The target is tryptophan 2,3-dioxygenase.

Target sequence: MSGGCPYFEKKHLLFKSKLLRNEEEADDSQKGINKASEGGIIYGDYLQLDKVVTAQVLQSELKGNKIHDEHLFIVTHQAYELWFKQILWELDSVREIFISGHVSTSESKSTLTNISIRAVCLFFFLN

Starting minibinder sequence: MDLEEAFERVLRGLREREAELYREIEELKEMIESFEGDPEDRRILARLYRVLDRLAEFLAESDDEFEEAYEKAEDEDEDAD

Structure prediction before any mutation:
Amino acid sequence: MSGGCPYFEKKHLLFKSKLLRNEEEADDSQKGINKASEGGIIYGDYLQLDKVVTAQVLQSELKGNKIHDEHLFIVTHQAYELWFKQILWELDSVREIFISGHVSTSESKSTLTNISIRAVCLFFFLN
Amino acid sequence: MDLEEAFERVLRGLREREAELYREIEELKEMIESFEGDPEDRRILARLYRVLDRLAEFLAESDDEFEEAYEKAEDEDEDAD
Repeated sequence: MSGGCPYFEKKHLLFKSKLLRNEEEADDSQKGINKASEGGIIYGDYLQLDKVVTAQVLQSELKGNKIHDEHLFIVTHQAYELWFKQILWELDSVREIFISGHVSTSESKSTLTNISIRAVCLFFFLN
Repeated sequence: MDLEEAFERVLRGLREREAELYREIEELKEMIESFEGDPEDRRILARLYRVLDRLAEFLAESDDEFEEAYEKAEDEDEDAD
């Protein structure tokens, strides 16, 4: 985890704000149909932590000879896969901008600049 | 299943993931190289290009580092009595 990067701290707050706005808009669009939504998202449900923190199944333990270090091996590679998925997410966004032909718009240039900054933070974490 | 075989399968999977990422990065670098635009556009894309180039270098080095660590672990097991 890139716990020392100020960009992640600032962008986490911006991401959270945007997510809450989108949820509120969706609730408004469902207004006549479903009034059970109260707005907001519970942290554990949003991140699906019950899936994340229960996904470590040691093969050594299943075979009856638990190897303590296998847990770190699993967690390390699960973290790599999440960061690789984030990298692909950013690369796909760049690809979409080029394919759309909208590279020169101010929105696209801001997006490409932010992707460059996030990629520097990802590089810092992976090193 | 043998634990060593399971770990080798995982490491092979990681290398395949890294190769996929490397190809995607190289394709985007080519798109940037082919883009014709204003100096401002080119400056923004040049910054992105440099970051992509460093990511590609990291992926290539990371693959070598995993291979070296595995070879060292094998040698240590063979020398231990």

Nothing here rests on binding measurements; every structure and every outcome is a computed prediction.

## Trial 1: position 3

We begin with phenylalanine in place of Leu3, which lies in the binder's first helix against the target's Gln59, Ser60 and Ile67. Judged against the running best, still the starting design, the variant's predicted hold is neither firmer nor looser. The ring trades Gln59 for Glu70, apparently an even exchange, and leucine stays.

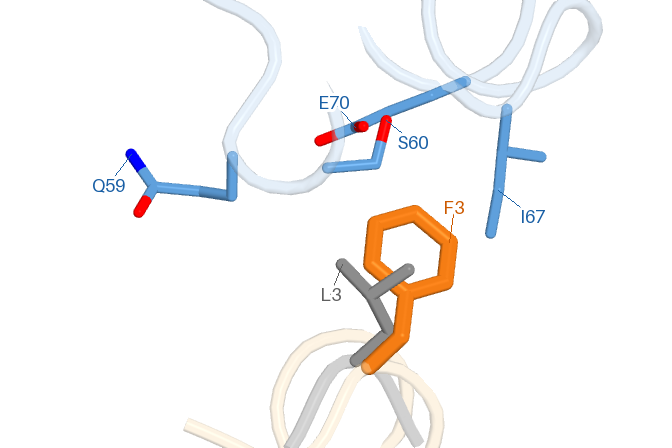
Phenylalanine in place of Leu3 near Gln59, Ser60, Ile67 and Glu70, with the old side chain gray, the new one orange and target residues blue. Each close-up shows one of several predicted models, with close polar atoms joined by dashes; the description keeps to bonds found in a majority of the models.

## Trial 2: position 17

Next comes isoleucine in place of Arg17, a first-helix residue that touches the target's Phe84 and forms a salt bridge with Glu81. With this replacement, the binder's predicted hold loosens. Isoleucine touches both residues but cannot pair with a charge, which probably explains the loss. The binder's Val51 also leaves the target's Ala119. Arginine stays.

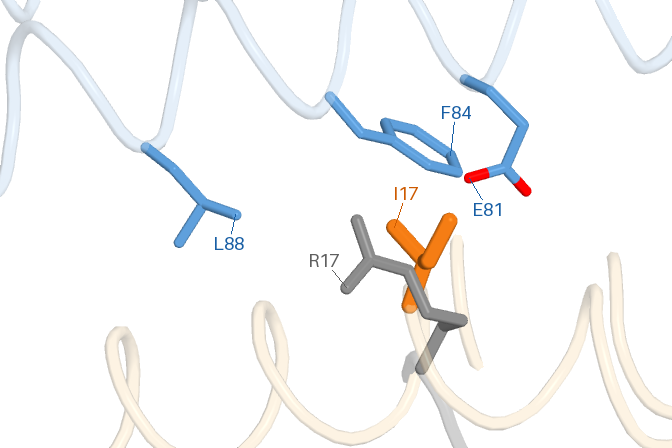
Isoleucine in place of Arg17, with the target's Glu81, Phe84 and Leu88.

## Trial 3: position 31

Consider lysine in place of Met31, which rests on the target's Phe98 late in the first helix. Taken on its own, it appears to strongly disfavor predicted binding and is discarded. No reliable binding arrangement emerges, so we cannot read new contacts. Plausibly, a charged tip suits this hydrophobic spot poorly.

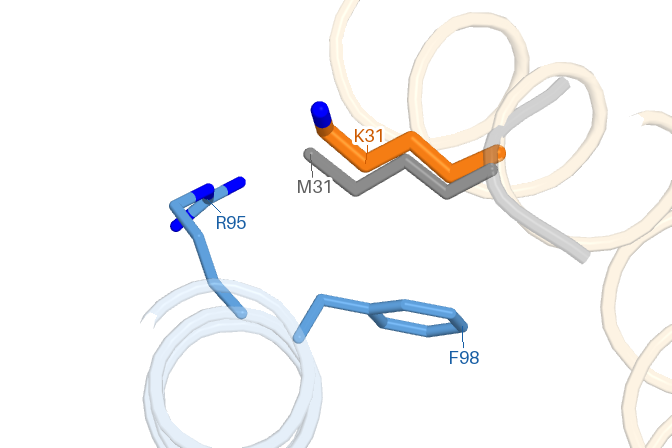
Lysine in place of Met31, with the target's Arg95 and Phe98.

## Trial 4: position 44

In the second helix, we try histidine in place of Ile44, which lies against the target's Lys109. Judged against the running best, the modelled hold is looser. Histidine still touches Lys109, but the binder's Leu55 loses the target's Phe123. A polar ring may fit lysine's hydrocarbon stem less well than isoleucine, which we keep.

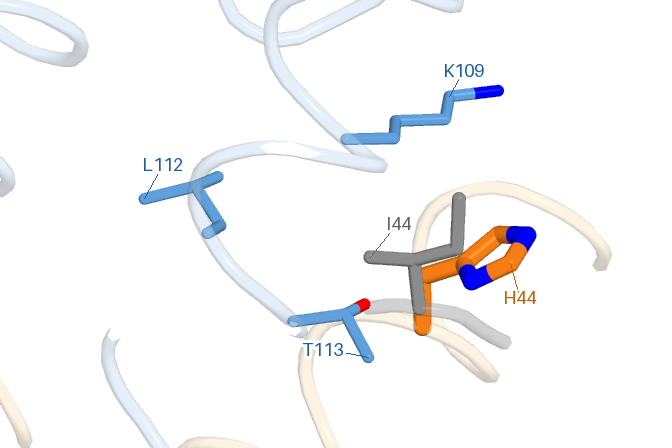
Histidine in place of Ile44, with the target's Lys109, Leu112 and Thr113.

## Trial 5: position 7

Now take tyrosine in place of Phe7, a first-helix residue contacting the target's Glu70 and Phe73. The predicted hold tightens, and this variant becomes the running best. Tyrosine keeps Phe73 but loses Glu70 in this model. No hydrogen bond appears for its added hydroxyl, so the contacts leave the gain unexplained.

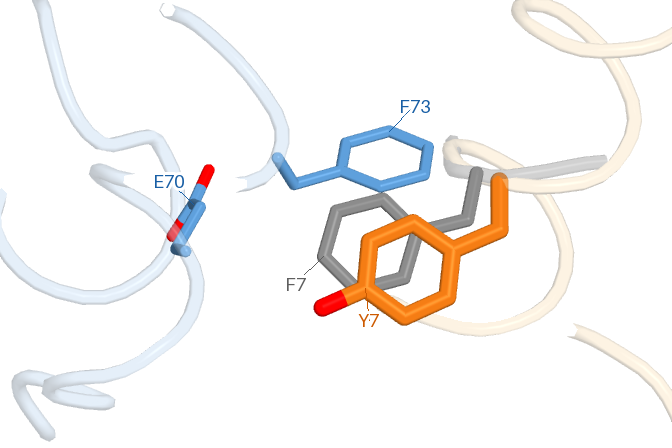
Tyrosine in place of Phe7, with the target's Glu70 and Phe73.

## Trial 6: position 6

One position earlier, we try isoleucine in place of Ala6, which has no consistent target contact. Taken on its own, it appears to favor predicted binding, and it joins Tyr7 in the running best. The longer side chain reaches the target's Gln59, probably covering surface that alanine's methyl group leaves open.

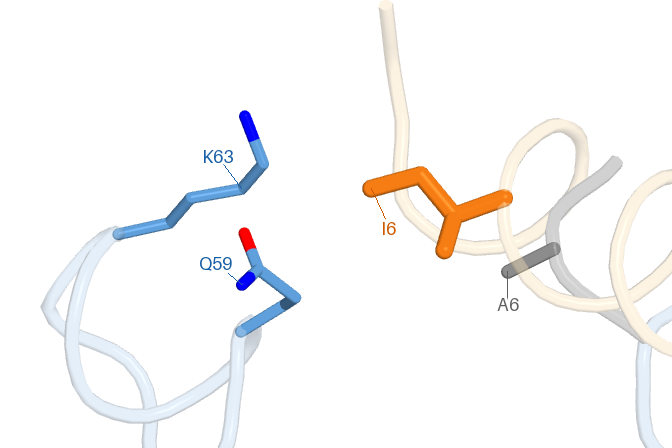
Isoleucine in place of Ala6 near the target's Gln59 and Lys63, with the old binder overlaid on the new pose.

## Trial 7: positions 7 and 24

Two first-helix replacements come together: glutamate in place of Tyr7 and lysine in place of Glu24. Here Tyr7 touches the target's Glu70 and Phe73, while Glu24 pairs with its Arg95. The computed hold is neither firmer nor looser, so neither is adopted.

Glu7 keeps only Phe73, and Lys24 gives up the salt bridge to lie against the target's Leu88. The binder's Phe58 gains the target's Phe123 and Asn127. Gains may offset losses, but we cannot separate them.

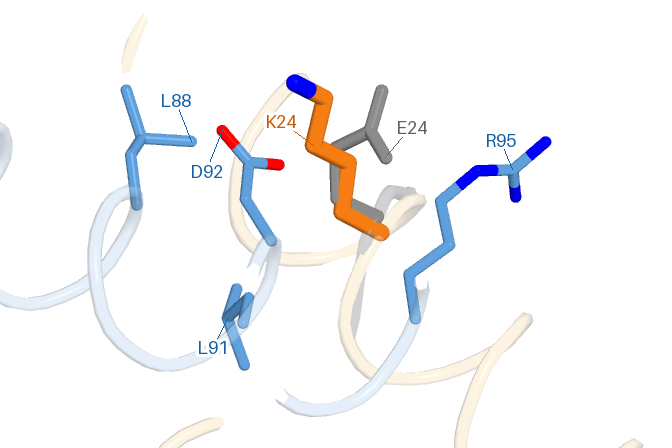
Lysine in place of Glu24, with the target's Leu88, Leu91, Asp92 and Arg95.

## Trial 8: position 61

We try lysine in place of Glu61, a second-helix residue without a lasting target contact. The predicted hold is essentially unchanged, and glutamate stays. Lysine finds no partner either, which likely makes the charge reversal harmless. Nearby, the target's Phe123 exchanges contact with the binder's Arg54 for Phe58.

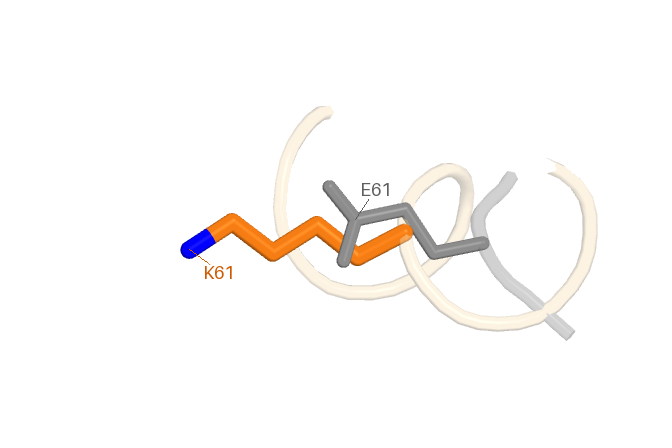
Lysine in place of Glu61, with no target residue close enough to show.

## Trial 9: positions 4 and 35

This trial combines isoleucine in place of Glu4 with tyrosine in place of Phe35. Glu4, in the first helix, has no regular target contact; Phe35, in the following loop, rests on the target's Phe98 and Val103. Together, they appear to strongly disfavor predicted binding and are dropped.

Ile4 finds no partner, while Tyr35 keeps both contacts and hydrogen-bonds to the target's Ser104. The second helix gains contacts, but the binder's Tyr7, Val10 and Leu14 lose the target's Phe73, His77 and Phe84, respectively. That loss may be the cause, though neither replacement can be singled out.

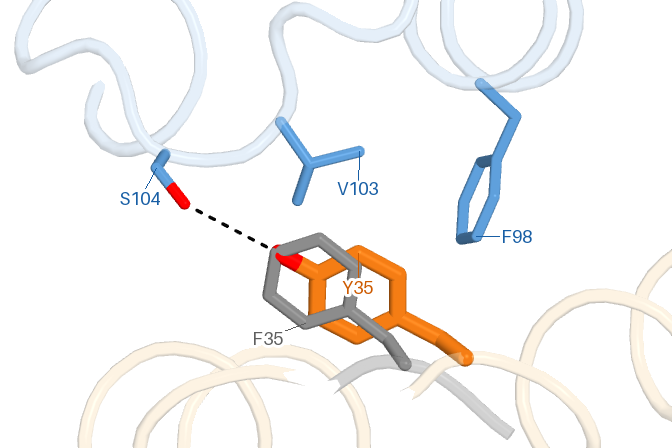
Tyrosine in place of Phe35, with the target's Phe98, Val103 and Ser104.

## Trial 10: positions 11 and 51

Next are glutamate in place of Leu11, which meets the target's Phe73 from the first helix, and threonine in place of Val51, which meets Ala119 from the second. The predicted hold is neither firmer nor looser, and the running best stands.

Both contacts survive, and Glu11 adds a hydrogen bond to the target's His77. That bond, and threonine's valine-like shape, may compensate for the added polarity.

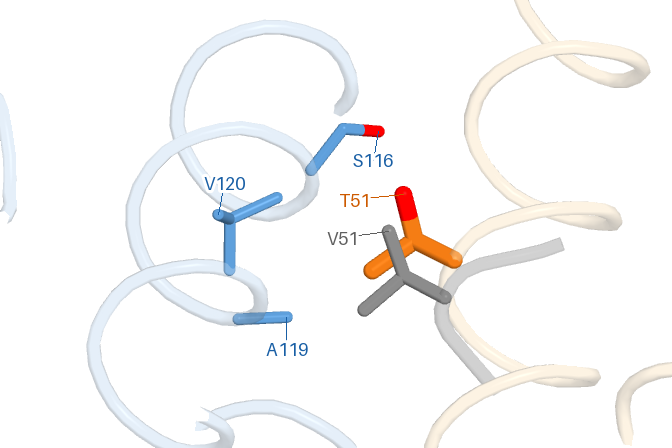
Threonine in place of Val51, with the target's Ser116, Ala119 and Val120.

## Trial 11: position 76

In the third helix, we try arginine in place of Glu76, which makes no stable target contact. The modelled hold is about the same, so glutamate remains. Arginine also stays clear of the target, suggesting that charge matters little here.

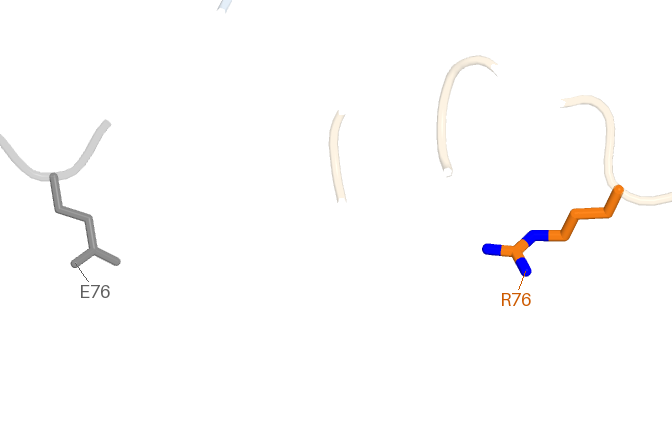
Arginine in place of Glu76, with the old binder overlaid on the new pose and no target residue near enough to show.

## Trial 12: positions 8 and 21

Take isoleucine in place of Glu8 and lysine in place of Leu21, both in the first helix. Glu8 has no consistent target partner, while Leu21 touches the target's Phe84 and Leu88. Together, they appear to disfavor predicted binding, and neither is kept.

Ile8 gains no contact. Lys21 keeps Phe84 and forms a salt bridge with the target's Glu81, but leaves Leu88. As in trial 9, the second helix gains contacts while the binder's Tyr7, Val10 and Leu14 lose theirs. A new salt bridge may not repay lost packing, although either replacement could be responsible.

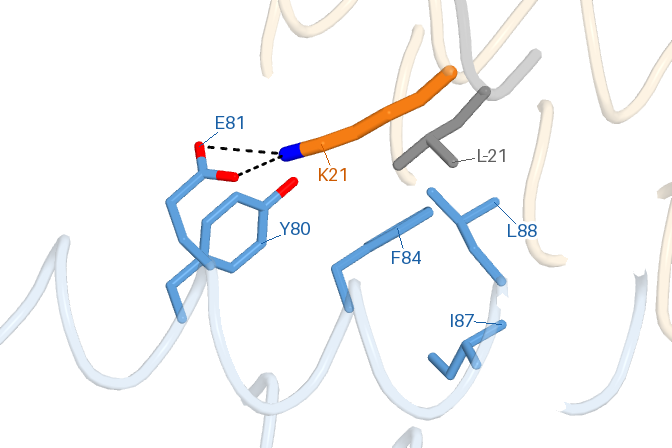
Lysine in place of Leu21, with target residues including Glu81, Phe84 and Leu88.

## Trial 13: position 31

We return to the binder's contact with the target's Phe98, trying tryptophan in place of Met31. The predicted hold is much looser, and methionine stays. Tryptophan still touches Phe98, so the contacts alone do not explain this. Considered alongside lysine, it suggests that the site wants a side chain both nonpolar and slender.

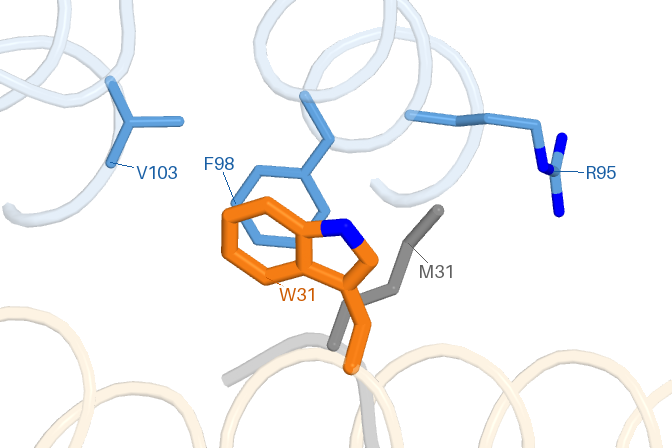
Tryptophan in place of Met31, with the target's Arg95, Phe98 and Val103.

## Trial 14: position 40

Now consider aspartate in place of Glu40, which forms a salt bridge from the second helix to the target's Lys109. The computed hold loosens sharply, so glutamate is retained. Aspartate makes no lasting contact, and the binder shifts, bringing its Leu14 against the target's Tyr80. The charge is the same, but a side chain one carbon shorter probably cannot reach.

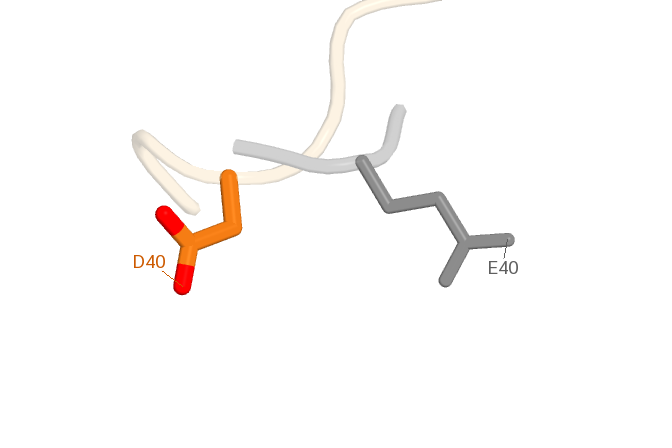
Aspartate in place of Glu40, with the old binder overlaid on the new pose and no target residue within drawing range.

## Trial 15: positions 40 and 48

We try glutamine in place of both Glu40 and Leu48, second-helix residues that meet the target's Lys109 and Val94, respectively. Together, they appear to strongly disfavor predicted binding and are rejected.

Gln40 loses the salt bridge. Gln48 leaves Val94 and hydrogen-bonds to the target's Ser116 and Leu112 backbone, while the binder's Glu24 ends up near the like-charged target residue Asp92. The result fits a need for both length and charge at position 40, but Gln48 may also contribute.

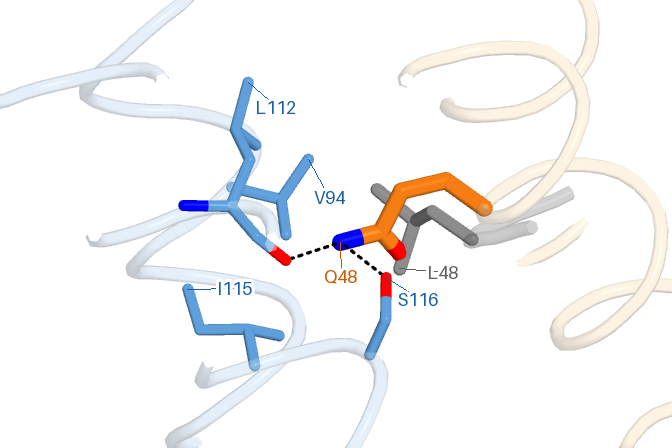
Glutamine in place of Leu48, with the target's Val94, Leu112, Ile115 and Ser116.

## Trial 16: positions 21 and 66

Here we pair isoleucine in place of Leu21, which touches the target's Phe84 and Leu88, with lysine in place of Phe66, a second-helix residue without regular target contact. The predicted hold is firmer, and both enter the running best.

Ile21 keeps both partners, Lys66 has none, and the binder's Phe58 gains the target's Asn127. Isoleucine may fit better, or lysine may better suit a position outside the interface; the trial cannot tell us which.

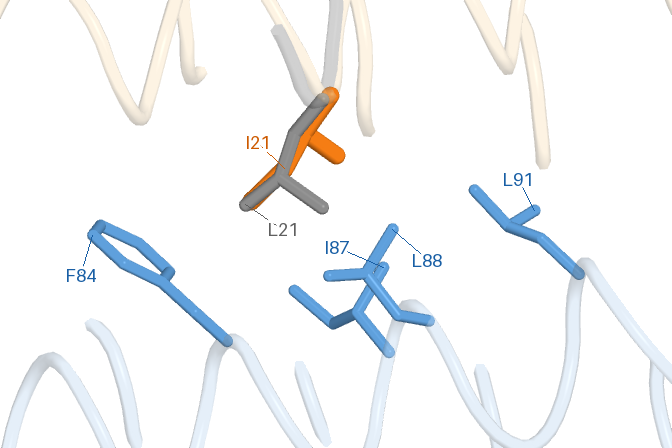
Isoleucine in place of Leu21, with the target's Phe84, Ile87, Leu88 and Leu91.

## What the target wants

The best design overall carries Ile6, Tyr7, Ile21 and Lys66. It is predicted to bind far better than the start, with a confidently modelled interface.

Final sequence: MDLEEIYERVLRGLREREAEIYREIEELKEMIESFEGDPEDRRILARLYRVLDRLAEFLAESDDEKEEAYEKAEDEDEDAD

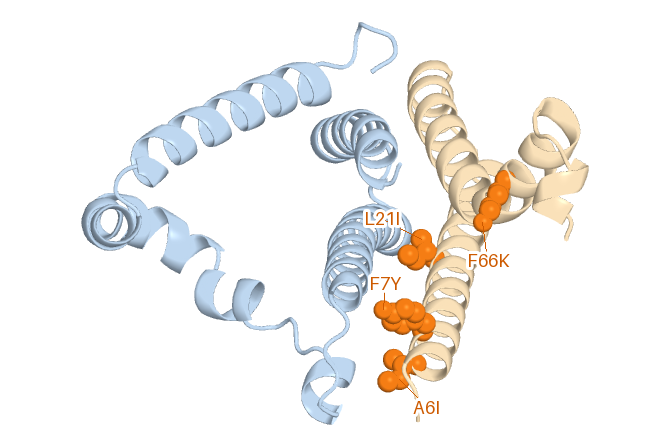
The final complex, with the target pale blue, the binder pale orange and side chains that differ from the start as orange spheres.

The predictions favor two helices laying largely nonpolar side chains along the target. Binder positions 7, 10 and 11 cover the target's Phe73; 14 and 21 cover Phe84; 28 and 48 meet Val94; 31, 32, 35 and 45 surround Phe98; and 55 and 58 reach Phe123. Many of these are never varied alone. Single replacements favor isoleucine at 6 and 44, tyrosine at 7 and methionine at 31.

They also favor charged partners with enough reach: the binder's Arg17 for the target's Glu81, and Glu40 for Lys109. The binder's Glu24 and Glu27 pair with the target's Arg95, though position 24 seems more forgiving.

On these predictions, avoid positive charge or bulk at 31, shortening Glu40, or removing the charge at 17. Charge reversals at 61 and 76 offer little, and a new hydrogen bond or salt bridge is no assurance of improvement when existing packing is lost.